Side-chain replacements in a nanobody against a Eubacteriales DNA-binding protein

Target, a DNA-binding protein from Eubacteriales: MSKSEKLPENIKPEMIGEKRYVRISEGARRYSVSPNTFRMMAAEAHAIIHVRRIVLIDTKMIDEYLEAFREE

Starting nanobody, numbered sequentially along the chain: QVQLVESGGGSVQAGGSLRLSCAASGSISAITKMGWYRQAPGKQRELVAAIFGSGEIEYADFVKGRFTISRDNAKNTVYLQMNSLKPEDTAVYYCKALILIYEGGPSLKIYWGQGTQVTVSS

In silico complex, binder last:
Amino acid sequence: MSKSEKLPENIKPEMIGEKRYVRISEGARRYSVSPNTFRMMAAEAHAIIHVRRIVLIDTKMIDEYLEAFREE
Amino acid sequence: QVQLVESGGGSVQAGGSLRLSCAASGSISAITKMGWYRQAPGKQRELVAAIFGSGEIEYADFVKGRFTISRDNAKNTVYLQMNSLKPEDTAVYYCKALILIYEGGPSLKIYWGQGTQVTVSS
Repeated sequence: MSKSEKLPENIKPEMIGEKRYVRISEGARRYSVSPNTFRMMAAEAHAIIHVRRIVLIDTKMIDEYLEAFREE
Repeated sequence: QVQLVESGGGSVQAGGSLRLSCAASGSISAITKMGWYRQAPGKQRELVAAIFGSGEIEYADFVKGRFTISRDNAKNTVYLQMNSLKPEDTAVYYCKALILIYEGGPSLKIYWGQGTQVTVSS
């Protein structure tokens, strides 16, 4: 591992985690869908949050939405 | 508390028809998806039909136009009109819904009915 890839010694695993609230572009990448598909999912899941000039997607709601499509 | 109650199951001869109903009751903020699954003895539960809050409808391939799902939004009820029934349609039919509730915040929860038996004799 090169010197440029070494993590600082004081970084703990819990400091490196997934954001609960994401923008549509990040969510589309994280969930492996197109931005249009992610936007539709978020609307159906009631996951869209407007705060000031920002639109955020609550990924807890996305995860709960996806469980309805899990094969038995 | 949310409950799903199915009705309309029964016995019919091949070629006959049945209409299933599923009513959702309780503290419901929205219904994201509602529909029907079936399970025959020794088989896995499989999708039959579903309708989304948007009105989009999904049917399993085996339906082939024989079944029609519909919804009455005012009653939080979905219906499955089953025509041209075949012996292979014999199964327990379950209602399933994905419902928005508030318990200290929003949550999407999956609910199942207890099932209603459909029996199609030749």

All structures and binding effects here are model predictions, and experiments might show something different.

1. Replacing Leu100→Lys and Ile110→Phe together in the nanobody's CDR3 loop greatly reduced predicted binding relative to the starting design. Leu100 had packed against target His46, and Ile110 against target Ala68. The variant could not be placed reliably on the target, and the effects of the new charge and the larger ring could not be separated.

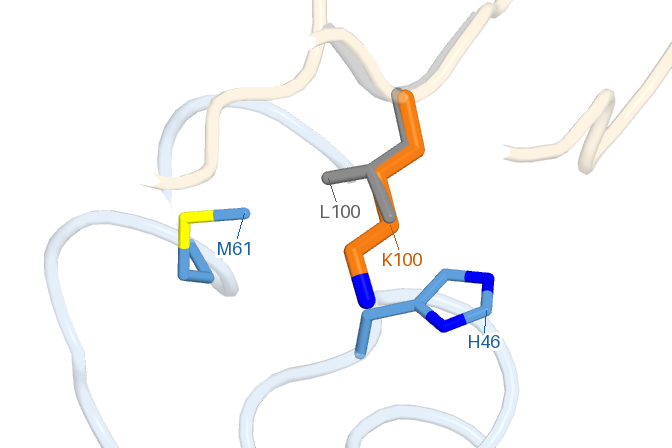
Leu100→Lys overlaid on the earlier pose near target His46 and Met61, with the old side chain gray, the new one orange and target residues blue. In every panel, a dashed line is a polar contact in that particular model; the text counts only contacts that most of the models share.

2. Ala30→Lys, in CDR1, was predicted to be strongly deleterious. Alanine's methyl group had rested against target His46, whereas the lysine variant had no dependable binding geometry. A long, charged side chain may be hard to accommodate there.

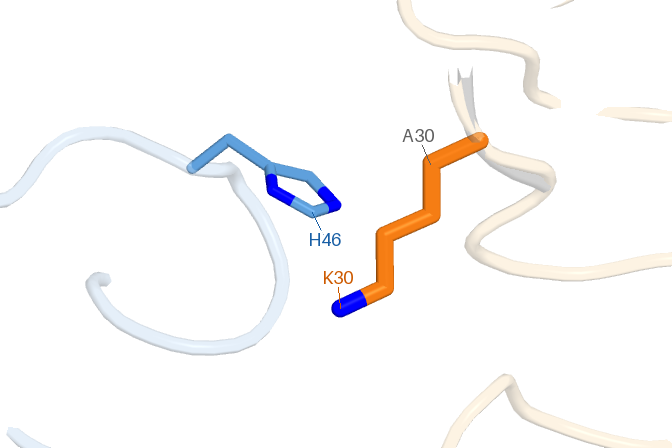
Ala30→Lys overlaid on the earlier pose beside target His46.

3. With Leu100→Asn and Pro106→Tyr, both in CDR3, predicted binding was sharply reduced. The pair altered Leu100's contact with target His46 and removed a proline that packed against target Met61 and hydrogen-bonded through its backbone to target Lys60. The resulting complex was too uncertain to interpret, and either replacement could have been responsible.

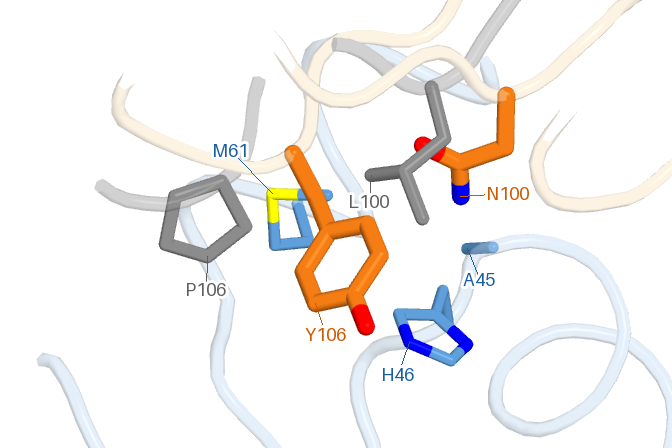
Pro106→Tyr and Leu100→Asn with target Ala45, His46 and Met61.

4. Leu100→Phe was predicted to be deleterious. Although the side chain stayed hydrophobic, leucine's packing against target His46 gave way to an uncertain pose. A flat, rigid ring perhaps fitted this spot less well than a branched aliphatic chain.

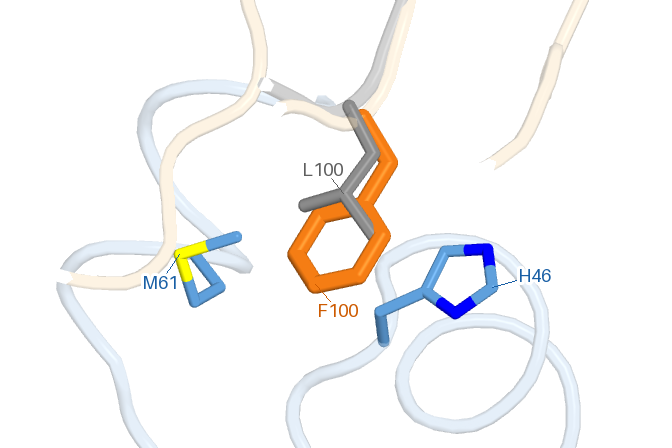
Leu100→Phe near target His46 and Met61.

5. Ser54→His, in CDR2, left predicted binding essentially unchanged. Serine had only grazed target Glu44, while the larger histidine packed against it. The added contact brought no clear gain, and the replacement was not kept.

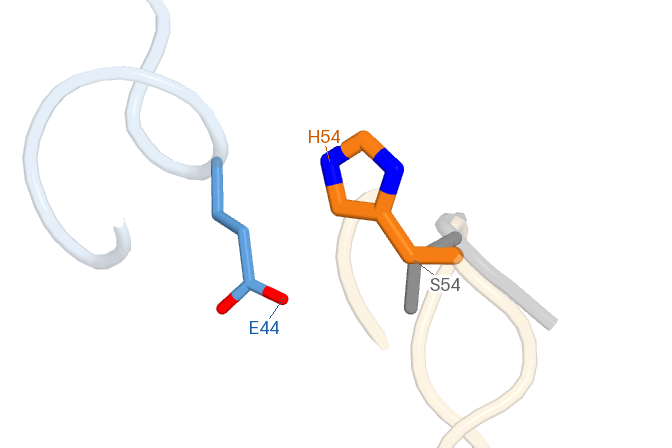
Ser54→His beside target Glu44.

6. Pro106→Trp on its own reduced predicted binding. Proline's contacts with target Lys60 and Met61 could not be confirmed for tryptophan, because the variant's position was unclear. Proline restricts the backbone, so it may have held CDR3 in a shape that a bulky, less constrained residue did not maintain.

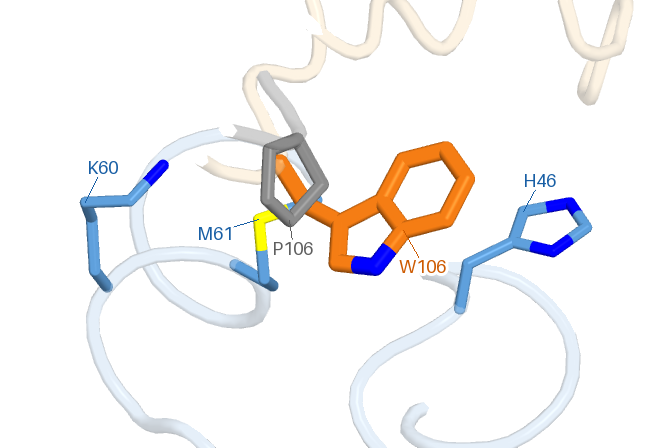
Pro106→Trp overlaid on the earlier pose near target His46, Lys60 and Met61.

7. For Leu98→Gly, in CDR3, the predicted effect was strongly deleterious. Leucine had lain against Tyr65 and Ala68 on a target helix, and no convincing complex emerged without it. Glycine probably both emptied a hydrophobic contact and loosened the loop.

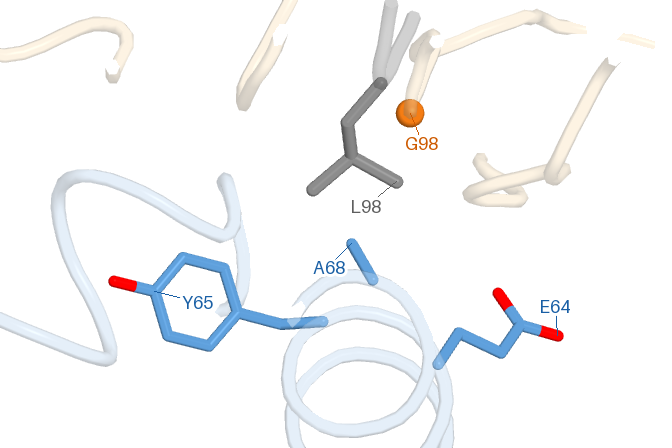
Leu98→Gly with target Glu64, Tyr65 and Ala68.

8. Lys33→Val, in CDR1, was predicted to be beneficial. Both residues packed against target Phe69, so the contacts alone did not explain the gain. A compact, nonpolar side chain may suit the neighborhood of that aromatic ring better than a flexible, charged one. This variant became the current lead.

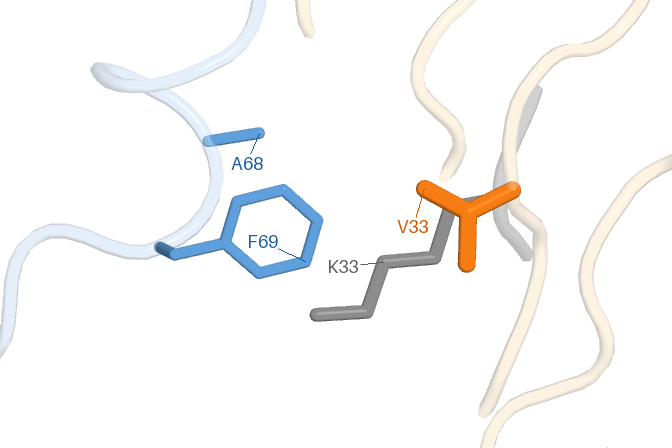
Lys33→Val near target Ala68 and Phe69.

9. Leu100→Trp, made on the Val33 lead, greatly reduced predicted binding. Where leucine had met target His46, tryptophan yielded no trustworthy arrangement. Together with the phenylalanine result, this suggested that aromatic bulk was poorly tolerated here.

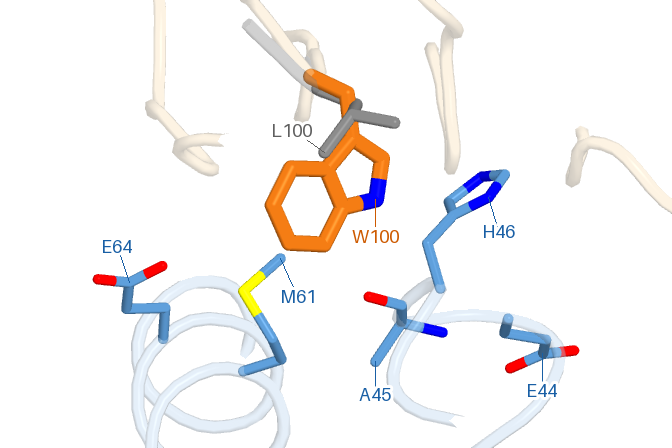
Leu100→Trp overlaid on the earlier pose among target Glu44, Ala45, His46, Met61 and Glu64.

10. Leu100→Gln was also predicted to be strongly deleterious. Leucine's contact with target His46 again gave way to an unresolved pose. Glutamine is close to leucine in size but polar and unbranched near its base, so nonpolar character and shape probably mattered as well as volume.

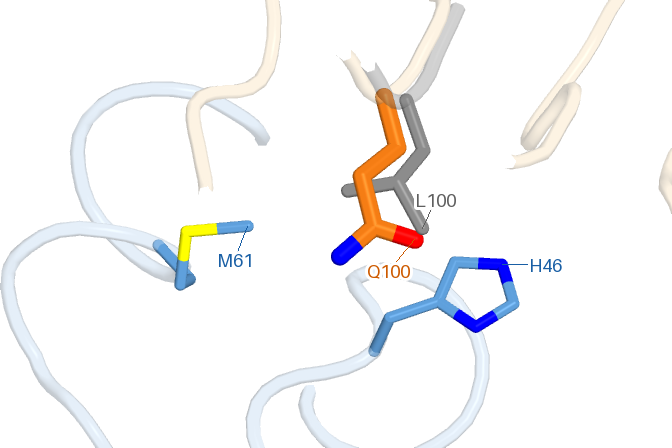
Leu100→Gln near target His46 and Met61.

11. Combining Leu100→Arg with Ser107→Thr in CDR3 left predicted binding far below that of the current lead. Leu100 had packed against target His46, while Ser107 had only brushed target Lys60, Met61 and Glu64. The new contacts could not be assigned with confidence. The other results at position 100 made arginine the likelier cause, but threonine was not tested alone.

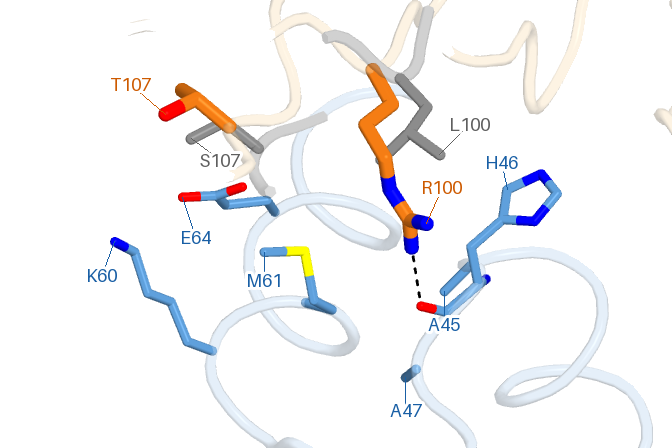
Leu100→Arg and Ser107→Thr with target Ala45, His46, Ala47, Lys60, Met61 and Glu64.

12. Ser54→Asn with Ile110→Phe was predicted to be highly deleterious. Asn54 lightly touched target Met40 as well as Glu44, and Phe110 kept isoleucine's contact with target Ala68 while also reaching Glu67. These broader contacts did not account for the loss. Phe110 had also been part of variant 1, which cast suspicion on it without isolating its effect.

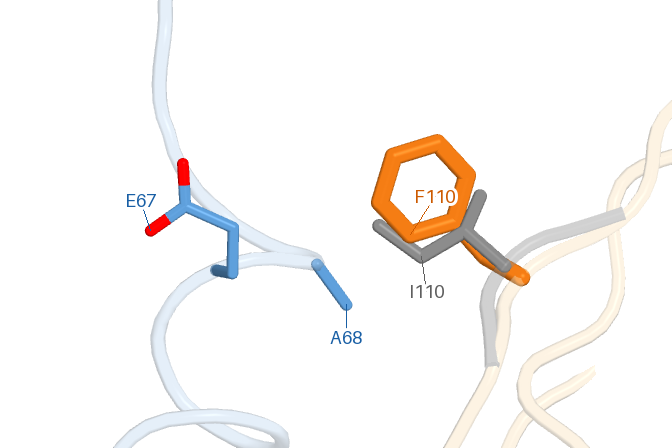
Ile110→Phe beside target Glu67 and Ala68.

13. Leu100→Ala markedly reduced predicted binding. Leucine had packed against target His46, but the short alanine scarcely reached it. Since smaller, aromatic and polar residues had all fared worse, the position appeared to need leucine's particular combination of reach, shape and hydrophobicity.

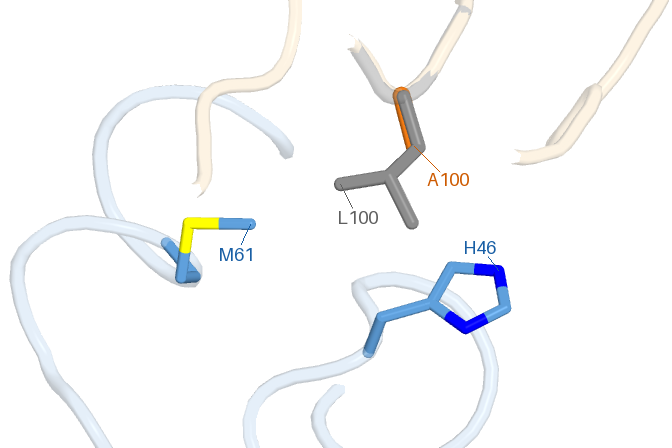
Leu100→Ala near target His46 and Met61.

14. Thr32→Val, in CDR1, improved predicted binding. Threonine had hydrogen-bonded to the backbone of target Glu44 and packed against Glu44 and Tyr65. Valine, nearly the same shape but with a methyl in place of the hydroxyl, lost the bond and kept the packing. The bond may not have repaid the cost of removing the hydroxyl from water. The variant, carrying Val32 and Val33, became the current lead.

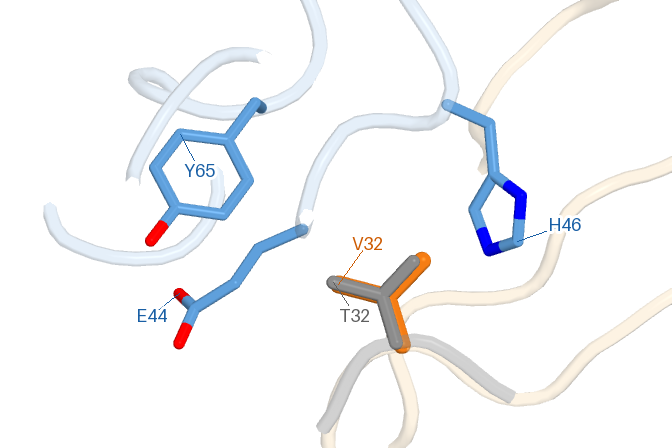
Thr32→Val with target Glu44, His46 and Tyr65.

15. Phe52→Asn, in CDR2, was predicted to be severely deleterious. Phenylalanine had packed against target Phe69, and the asparagine variant lacked a well-defined placement. A small polar amide was probably a poor substitute for the broad nonpolar contact between the two aromatic residues.

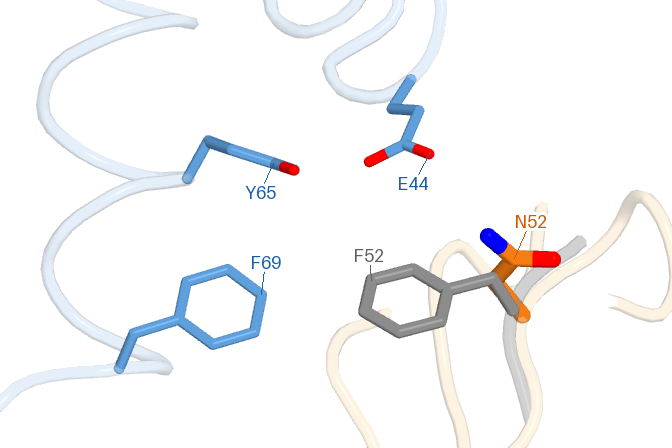
Phe52→Asn overlaid on the earlier pose near target Glu44, Tyr65 and Phe69.

16. Ala30→Ser was predicted to be neutral. Alanine's packing against target His46 was exchanged for a hydrogen bond to the same residue, apparently a roughly even trade. Unlike lysine, the small serine was tolerated, but the current lead stayed as it was.

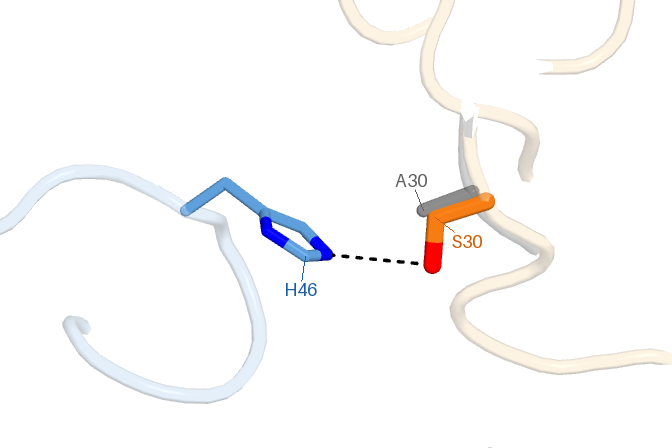
Ala30→Ser beside target His46.

17. Ala30→Ser together with Glu56→Arg, in CDR2, was predicted to be beneficial. Ser30 again hydrogen-bonded to target His46. The nanobody's Glu56 had placed a negative charge close to target Glu44, whereas Arg56 formed a salt bridge with it and packed against target Met40. The nanobody's framework residue Gln44 also gained a hydrogen bond to the backbone of target Glu72. Because Ala30→Ser alone had been neutral on the same lead, the gain most likely came from arginine turning repulsion into attraction. Both replacements were kept.

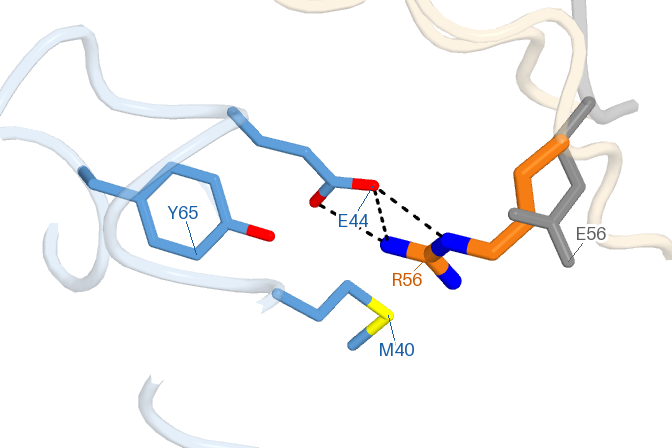
Glu56→Arg with target Met40, Glu44 and Tyr65.

Variant 17 was the best design overall, carrying Ala30→Ser, Thr32→Val, Lys33→Val and Glu56→Arg. Its predicted binding was greatly improved over the starting design, and its interface was modelled with confidence.

Final nanobody: QVQLVESGGGSVQAGGSLRLSCAASGSISSIVVMGWYRQAPGKQRELVAAIFGSGRIEYADFVKGRFTISRDNAKNTVYLQMNSLKPEDTAVYYCKALILIYEGGPSLKIYWGQGTQVTVSS

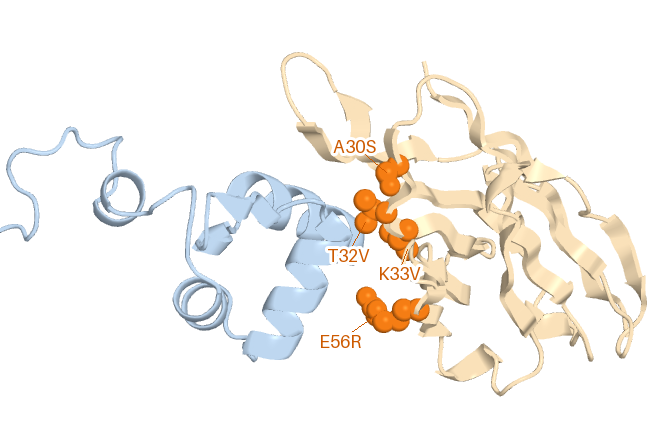
The whole final complex, with the target pale blue, the nanobody pale orange and the side chains that differ from the start as orange spheres.

The predictions favored a largely nonpolar binding surface with its CDR3 left intact. The nanobody's Leu98 covered target Tyr65 and Ala68, Leu100 met target His46, and Pro106 engaged target Lys60 and Met61, while Phe52 in CDR2 packed against target Phe69 and Glu44. Every variant that altered one of these positions had reduced predicted binding. Leu108, lying against target Ala45, Met61, Glu64 and Tyr65, and Lys96, bonded to the backbone of target Ala68, also contributed contacts but were never varied. Ile110 packed against target Ala68 and was never replaced alone.

Around that core, the predictions favored compact, nonpolar valines at nanobody positions 32 and 33, although Val33 was no longer a main contact in the final complex. They also favored a small residue, alanine or serine, at position 30 beside target His46, and a positively charged arginine at position 56 facing target Glu44. They argued against an acidic side chain at 56, lysine at 30, tryptophan at 106, glycine at 98, asparagine at 52, and aromatic, polar or shortened substitutes for Leu100.